The binder covers a face of a gammaproteobacterial YbjN domain-containing protein built mostly from β-strands. Valine, alanine and tyrosine side chains lie on these strands, with many acidic residues nearby. The starting design, a 70-residue helical minibinder, lays its second helix across this surface.

Target sequence: MKRLRPLLGLAAALTLAGCASTEADTAASPAANTNAEPVVLETGAQALVDGTSPEAILELARGYGSAELETDSEGDPMITGRINGTQYVVYFYGCEAGQSCREVQFVAAWAGTDMDMEGVNRWNEETRYGKAYIDHEGDPVLEFTVNLYKGVTRANLDDTIDWWKVAMTAFEERF

Starting binder: MRLSVEDVEDFDEAQRLKRRAKREGLDEVVNKIKLRAHKARRSGRSDMDEVIVSIIRSELEAFLRAAERQ

Modelled complex:
């Protein structure tokens, strides 16, 4: 005795069942007047996310700590955030006029550490998530780039951000 | 005024804690400047001096506002 909540599945089935009816049906038929067409929201775990919506990425990042959406000096989206007290930024790359970006990069950097070249080499050898290097100020940087071309599921991207949190935490423990 | 050994030790510890807090605050500001400059520094743009100064000014102003609320 389940309620027919979502004729959404039935609507999909109906579109599969009839060629001519799918195009002609848009006529305003009054008889079945529970007639608000369903608004299909692409927000579920299997919905695709890409760089056309920085706000969707911001929403996921906010599950891990404070985060704000900004614009970088190139005119592209940028997210600034903090996870467990540690600052990071999400840069958007492969953009067209600041939009439709194809990838994002998570970045964290630390001044005032004793991490050195041997330490970052060991990190890169021992771990799979996060590329580390010493910048020309002598400070460690952790980067993690995510390809979003053609979209990833929302659940996949959320799990990717969790791995960024794990990587930041593990790397910070090294100094 | 007379100072005891305990008074000198309390003063020394307070000074150590103050220096540590100042260093940690500086590192946080430096880290934020580095993060905000990261992409621009790699872009090959010719106006990096202006970009960096703008970022520094913005972050120092934010730091001062946060310090005033405490």
């Amino acid at each position: 005795m389940k309620r027919l909540r979502p004729l959404l599945g039935l609507a999909a089935a109906l579109t599969l069942a009839g060629c001519a009816s799918t195009e002609a049906d848009t006529a305003a038929s009054p008889a079945a007047n529970t007639n608000a067409e369903p608004v299909v929201l692409e927000t579920g775990a299997q919905a695709l996310v890409d760089g056309t919506s920085p706000e969707a990425i911001l929403e996921l990042a906010r599950g891990y700590g404070s985060a704000e959406l900004e614009t970088d000096s190139e005119g592209d989206p940028m997210i600034t955030g903090r996870i467990n007290g540690t600052q990071y930024v999400v840069y958007f790359y492969g953009c067209e006029a600041g939009q439709s970006c194809r990838e994002v990069q998570f970045v964290a950097a630390w001044a005032g550490t004793d991490m050195d070249m041997e330490g970052v080499n060991r990190w890169n050898e021992e771990t799979r998530y996060g590329k580390a290097y010493i910048d020309h100020e002598g400070d460690p940087v952790l980067e993690f780039t995510v390809n979003l071309y053609k979209g990833v599921t929302r659940a996949n991207l959320d799990d990717t951000i969790d791995w960024w949190k794990v990587a930041m935490t593990a790397f910070e423990e090294r100094f | 005024m007379r100072l005891s050994v305990e008074d000198v030790e309390d003063f020394d510890e307070a000074q150590r804690l103050k220096r540590r807090a100042k260093r940690e605050g500086l590192d946080e500001v430096v880290n934020k400047i580095k993060l905000r400059a990261h992409k621009a520094r790699r872009s090959g743009r010719s106006d990096m001096d202006e970009v960096i100064v703008s970022i520094i000014r913005s972050e120092l102003e934010a730091f001062l506002r946060a310090a005033e609320r405490q």

Every structure and outcome here is computed, with effects judged from a predicted interface rather than measured. Each trial mutates the parent, meaning the best design so far.

## Trial 1: Ala37Trp, Lys39Leu, Ser43His

The binder's Lys39 forms salt bridges with target Asp72 and Asp76, lies against Tyr91 and Tyr93, and hydrogen-bonds to the Phe92 backbone. Ala37 grazes target Tyr91, and Ser43 bonds to Glu74. With all three replaced, the design ranks far worse and has no reliable bound position. Losing the lysine is a plausible cause, though the mutations cannot be separated.

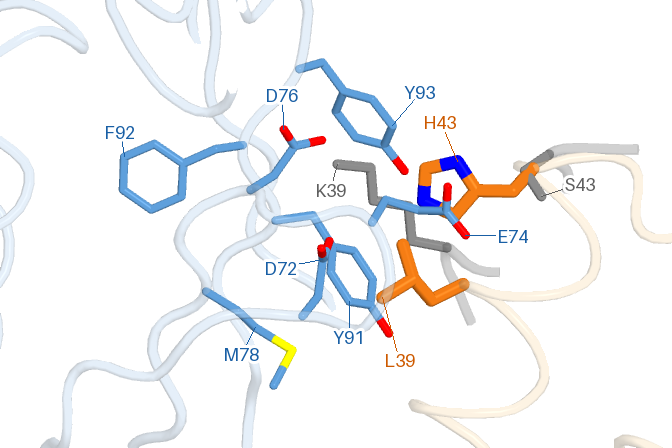
Lys39Leu and Ser43His, with old side chains gray, new ones orange, and target residues including Asp72, Glu74 and Asp76 blue. Each close-up shows one of several predicted models, with close polar atoms joined by dashes; some don't hold up in repeat predictions, and the text doesn't count them.

## Trial 2: Arg36Lys

Binder Arg36 pairs with target Glu70 and makes a backbone hydrogen bond to Tyr91. Lysine leaves the ranking essentially unchanged and is not kept. It preserves both interactions and adds contact with target Met78, while the bond from binder Ser43 to Glu74 disappears. Either positive side chain seems to serve.

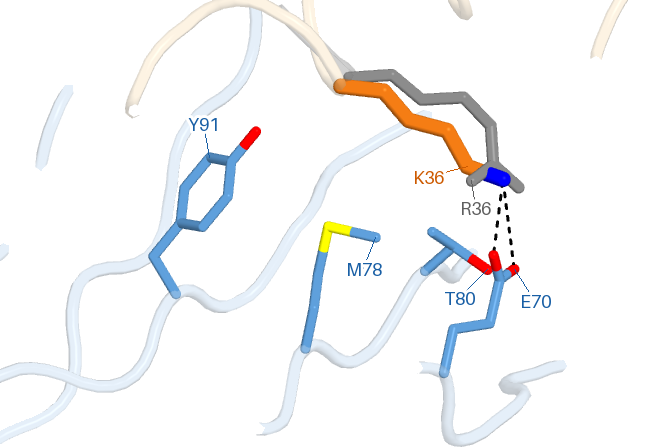
Arg36Lys beside target Glu70, Met78, Thr80 and Tyr91.

## Trial 3: Asp27Glu, Arg36His, Arg42Gln

In the parent, Asp27 only brushes target Ala111 and Gly112, while Arg36 and Arg42 pair with target Glu70 and Glu143, respectively. The modelled interface deteriorates sharply, leaving the binder's placement uncertain. Removing positive charge opposite an acidic surface probably contributes.

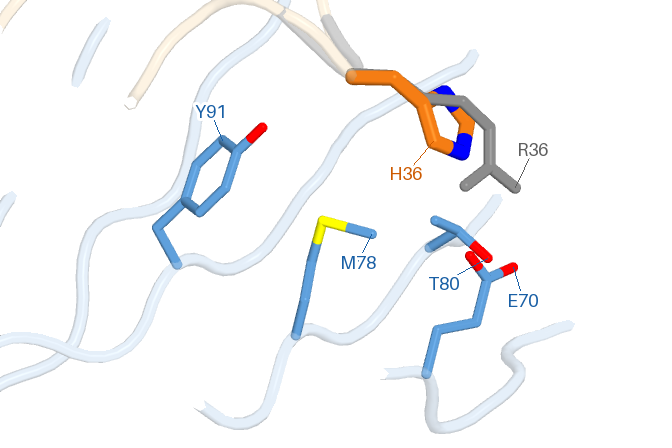
Arg36His with target Glu70, Met78 and Tyr91.

## Trial 4: Arg45Tyr

From a binder loop, Arg45 hydrogen-bonds to the side chain and backbone of target Ser73 and pairs with Glu74. The tyrosine variant ranks worse. Its ring hardly reaches either residue, although binder Lys39 picks up a salt bridge to Glu74. Tyrosine presumably cannot reproduce the hydrogen bonding of arginine's guanidinium group.

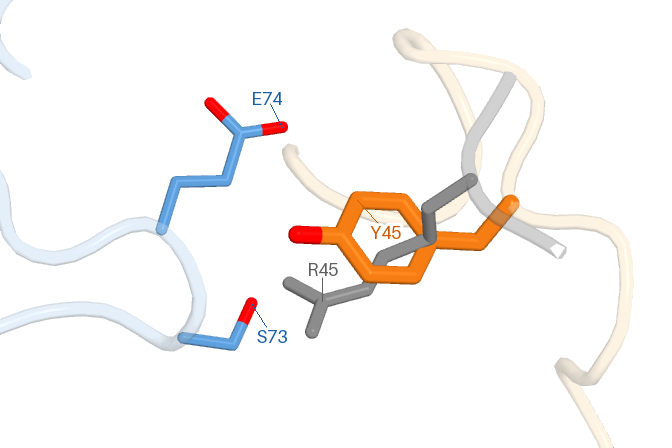
Arg45Tyr next to target Ser73 and Glu74.

## Trial 5: Glu28Leu, Val30Ile, Leu35Pro

Binder Glu28 pairs with target Arg82, Val30 touches Ala111, and Leu35 nestles among target Gln87, Tyr88, Val89, Val107 and Ala108. This combination ranks far worse, with no dependable docking. Proline lacks the amide hydrogen a helix needs and may distort the binding helix, but the lost salt bridge could matter too.

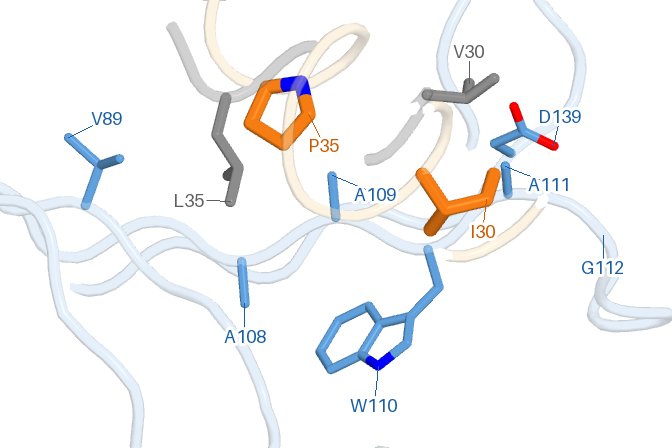
Leu35Pro and Val30Ile, overlaid on the parent's pose near target Val89, Ala108 and Ala111.

## Trial 6: Glu28Ala, Lys32Glu, Leu35Phe

The binder's Glu28 and Leu35 change again, now with Lys32, which rests on target Gln87 near the like charge of Arg82. The result ranks far worse, and the prediction cannot settle on a complex. Any relief of charge repulsion is apparently outweighed, perhaps by phenylalanine's bulk or the loss of Glu28.

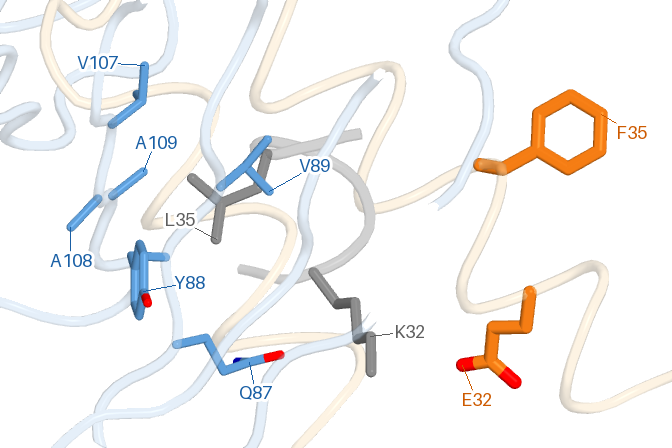
Leu35Phe and Lys32Glu, overlaid on the parent's pose near target Gln87, Val89 and Val107.

## Trial 7: Leu35His, Arg36Gln, Arg42Ile

These mutations replace the binder leucine lying on target Val89 and Val107, and the arginines paired with Glu70 and Glu143. The modelled interface deteriorates severely, and no convincing arrangement emerges. A polar ring on a nonpolar patch and the missing salt bridges are both reasonable suspects.

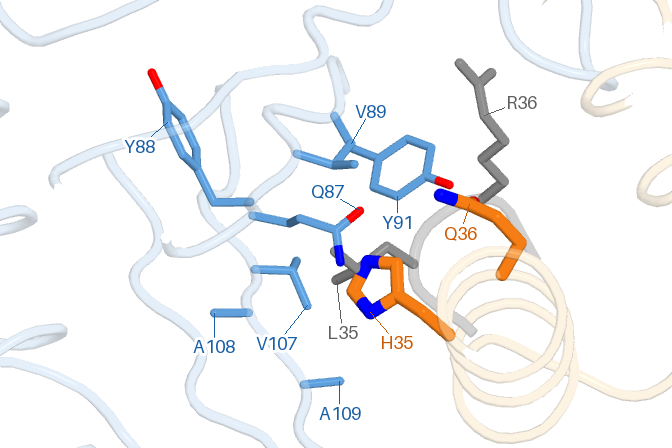
Leu35His and Arg36Gln, overlaid on the parent's pose near target Val89, Tyr91 and Val107.

## Trial 8: Asp7Gly, Arg36Lys, Phe63Tyr

Neither Asp7, in a binder loop, nor Phe63, in the third helix, has a lasting target contact, whereas Arg36 pairs with target Glu70. The design ranks better and becomes the parent.

Lys36 keeps the salt bridge and lies against target Met78 and Thr80. Binder Asn31 gains a hydrogen bond to Gln87 while letting go of Trp110 and Ala111. Since Arg36Lys alone is neutral, one or both of the other mutations probably contribute, though the contacts do not show how.

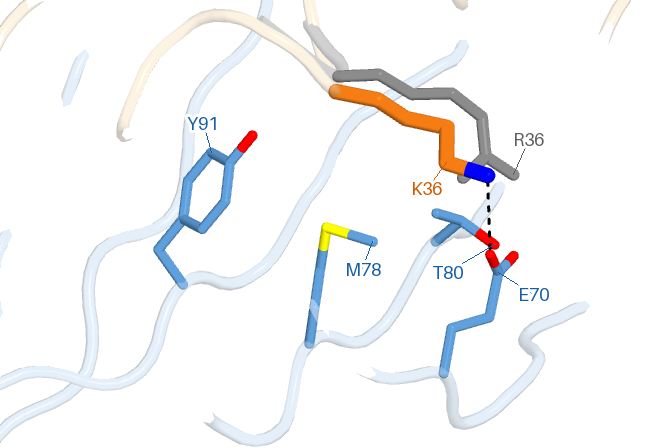
Arg36Lys among target Glu70, Met78, Thr80 and Tyr91.

## Trial 9: Arg41Lys

The parent's Arg41 forms a salt bridge with target Glu137. Lysine ranks worse despite carrying the same charge. It makes only glancing contact with the glutamate, which suggests that arginine's extra reach matters in this parent.

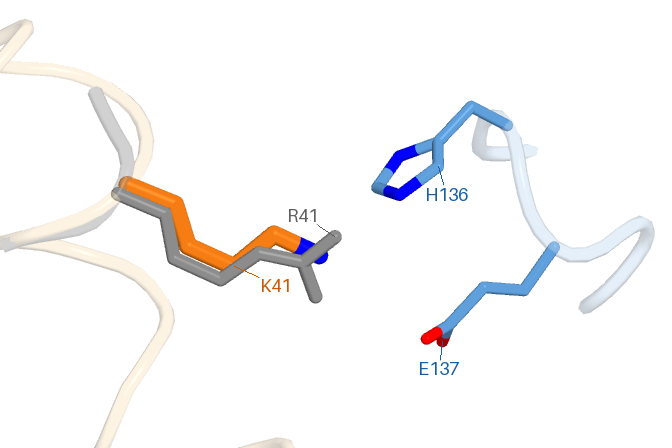
Arg41Lys near target His136 and Glu137.

## Trial 10: Lys39Val

Now binder Lys39, which links target Asp72 and Asp76 with the strand from Tyr91 to Tyr93, changes alone. The modelled interface deteriorates greatly. Valine touches target Met78, Val89 and Tyr91 but offers no salt bridges, and binder Asn31 and Leu35 lose hydrogen bonds as well. The site appears to need a long chain with a charged tip, consistent with trial 1.

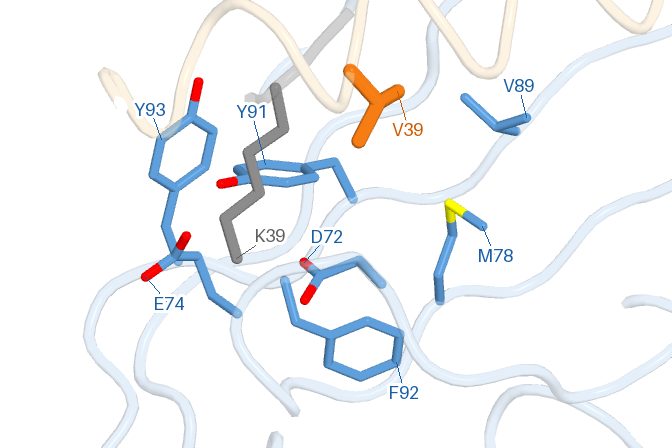
Lys39Val with target Asp72, Met78, Val89, Tyr91 and Tyr93.

## Trial 11: Leu35Ile

Binder Leu35 sits over target residues Gln87 to Val89 and Val107 to Ala109. With isoleucine the modelled interface improves, and the mutation is carried forward.

Its neighbours stay the same, but the binder's first helix now joins in: Lys18 pairs with target Glu137 as Arg41 releases it, and Lys22 contacts Ala111 and the Glu137 backbone. Branching closer to the backbone may subtly change how the binder is seated.

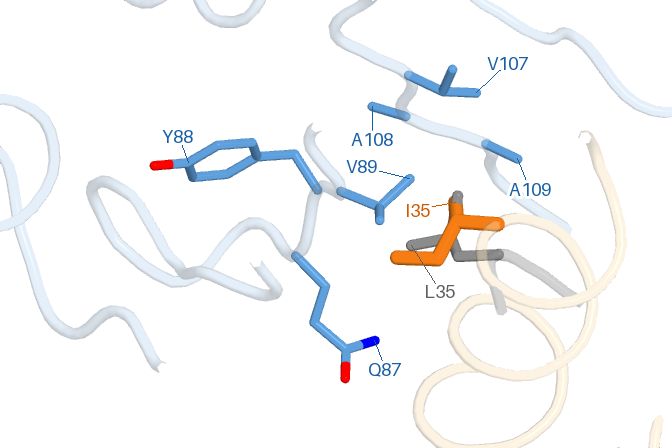
Leu35Ile against target Gln87 to Val89 and Val107 to Ala109.

## Trial 12: Ser4Ile

Ser4 lies in a loop near the binder's amino terminus and makes no persistent contact with the target. The variant ranks better and takes over as parent. Isoleucine makes no such contact either, so the interface offers no explanation for the gain.

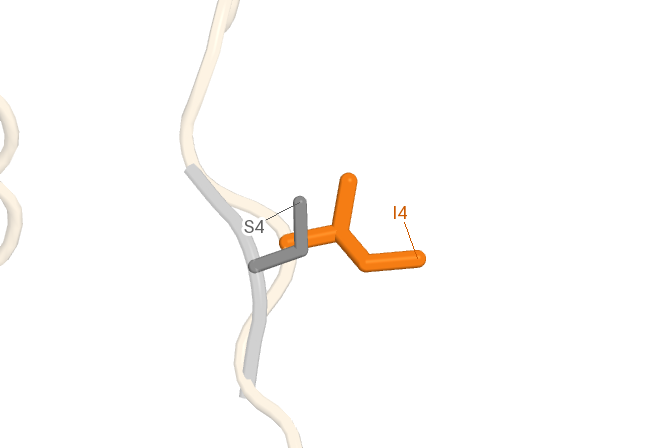
Ser4Ile, with no target residue near enough to draw.

## Trial 13: Lys34Asp, Ile35Val, Lys36Met

Binder Lys34 pairs with target Asp135, Glu137 and Asp139, Ile35 covers the patch around Val89, and Lys36 pairs with Glu70. Together the mutations rank far worse, and the binder cannot be placed reliably. An aspartate facing an acidic cluster is probably repelled, although reduced packing and the lost Glu70 pairing may share the blame.

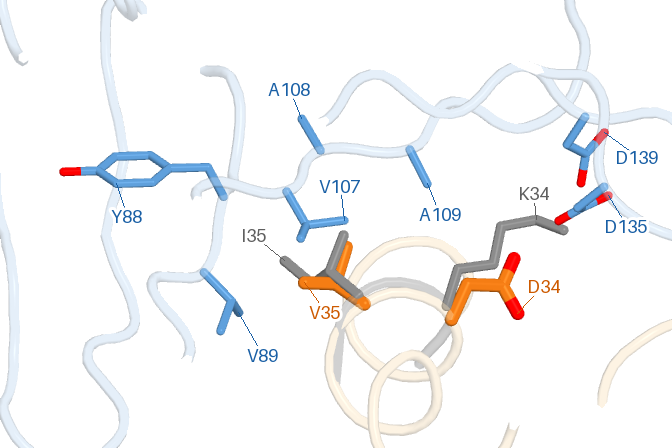
Ile35Val and Lys34Asp with target Val89, Val107, Asp135 and Asp139.

## Trial 14: Asn31Leu

In this parent, Asn31 hydrogen-bonds to the backbone of target Ala109 and Ala111 and leans on Trp110. Leucine makes the modelled interface deteriorate drastically, with no trustworthy complex remaining. It is similar in size but its side chain cannot hydrogen-bond, so the amide is likely what counts.

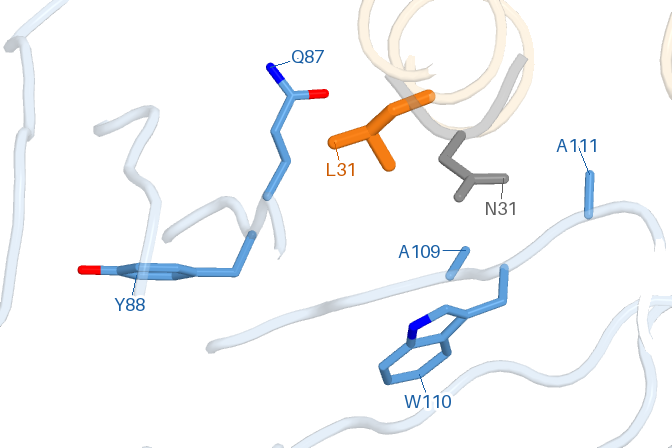
Asn31Leu beside target Ala109, Trp110 and Ala111.

## Trial 15: His38Phe

The binder's His38 rests against target Tyr91 and Val107 while hydrogen-bonding to Tyr133 and Glu143. Phenylalanine ranks far worse and yields no well-defined binding mode. A ring alone seems insufficient where polar target groups call for histidine's nitrogens.

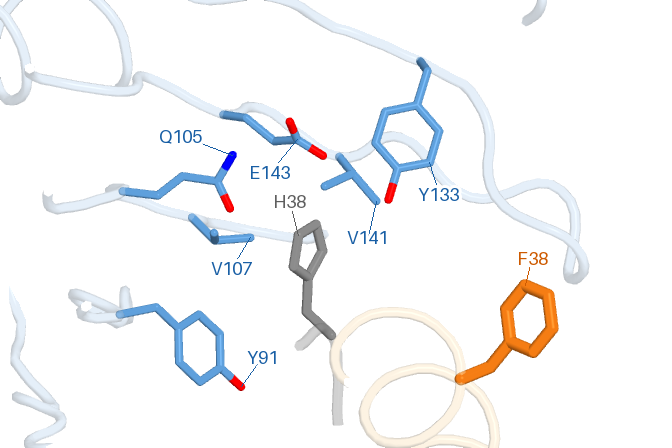
His38Phe, overlaid on the parent's pose near target Tyr91, Val107, Tyr133 and Glu143.

## Trial 16: Ile35Tyr

Binder Ile35 spans the target strands carrying Val89 and Val107. With tyrosine, the design ranks far worse. The new side chain bonds to the Ala109 backbone but loses Gln87, Tyr88 and Val107, and binder Lys22 gives up its contacts with target Ala111, Glu137 and Asp139. The ring is probably too large for the helix to sit as before.

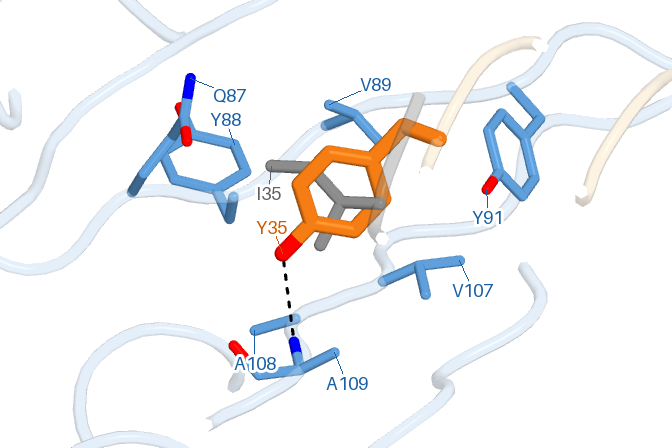
Ile35Tyr among target Gln87, Val89, Val107 and Ala109.

## Trial 17: Arg45Lys

The parent's Arg45 holds target Ser73 through side-chain and backbone hydrogen bonds. Substituting lysine, the modelled interface deteriorates sharply. Lys45 loses Ser73 and merely skims Glu74. Taken with the tyrosine result, this suggests that guanidinium hydrogen bonding matters more here than charge alone.

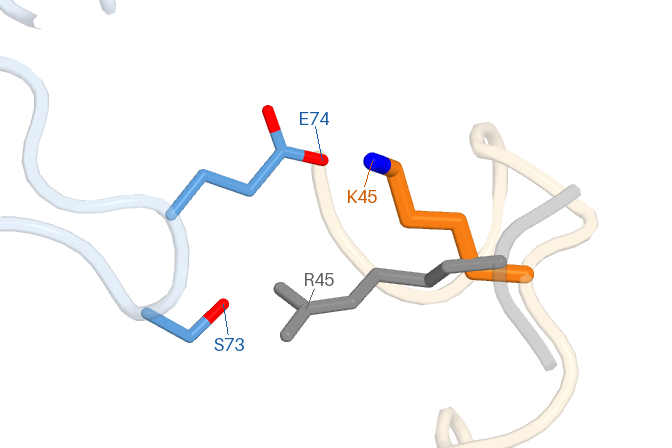
Arg45Lys next to target Ser73 and Glu74.

## Trial 18: Asn31His

Histidine replaces the binder asparagine that bonds to the backbone of target Ala109 and Ala111. The variant ranks far worse. His31 retains the Ala111 bond and contact with Trp110 but loses Ala109, and binder Lys22 and Arg42 also shed hydrogen bonds. The site appears to need asparagine's compact geometry as well as its polarity.

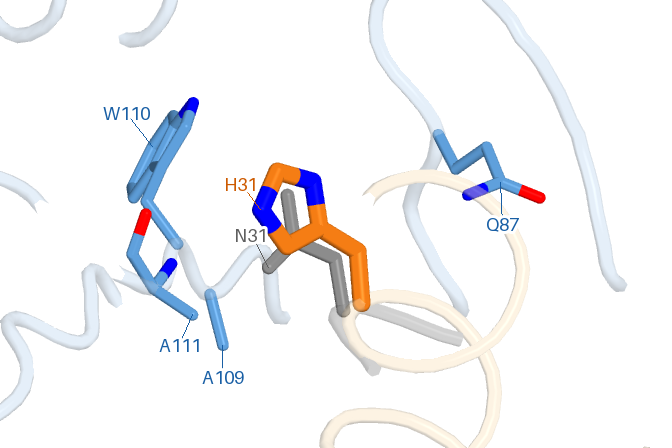
Asn31His with target Gln87, Ala109, Trp110 and Ala111.

## What the predictions favor

The best design comes from trial 12 and carries Ser4Ile, Asp7Gly, Leu35Ile, Arg36Lys and Phe63Tyr. It ranks far better than the start, and its interface is predicted with confidence.

Final binder: MRLIVEGVEDFDEAQRLKRRAKREGLDEVVNKIKIKAHKARRSGRSDMDEVIVSIIRSELEAYLRAAERQ

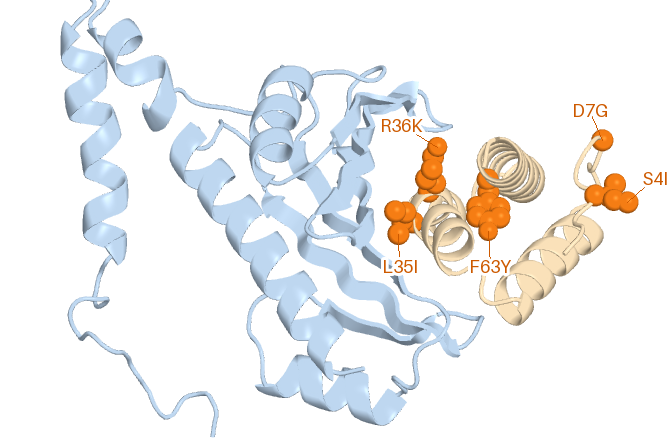
The final complex, with the target pale blue, the binder pale orange, and side chains that differ from the start as orange spheres.

The predictions favor a helix that sets a medium-sized aliphatic side chain at position 35 against target Val89 and Val107, with isoleucine preferred to leucine. They also favor specific hydrogen bonders: binder Asn31 for the Ala109 and Ala111 backbone, His38 for Tyr133 and Glu143, and Arg45 for Ser73.

Positive binder residues meet the target's acids. Lys39 at Asp72, Glu74 and Asp76 has direct support from a single mutation, and either lysine or arginine suits position 36. Lys34 and Arg42 look useful but are changed only alongside other residues, while Lys18 and Lys22 add modelled salt bridges from the first helix. Arginine outranks lysine at 41 in the parent tested. Positions away from the interface can help too, for reasons the contacts leave open.

The predictions argue against tyrosine at 35, nonpolar replacements at 31, 38 or 39, and even the seemingly mild Asn31His and Arg45Lys. On the weaker evidence of combined mutations, they also disfavor proline or other rings at 35 and stripping positive charge from the binding helix.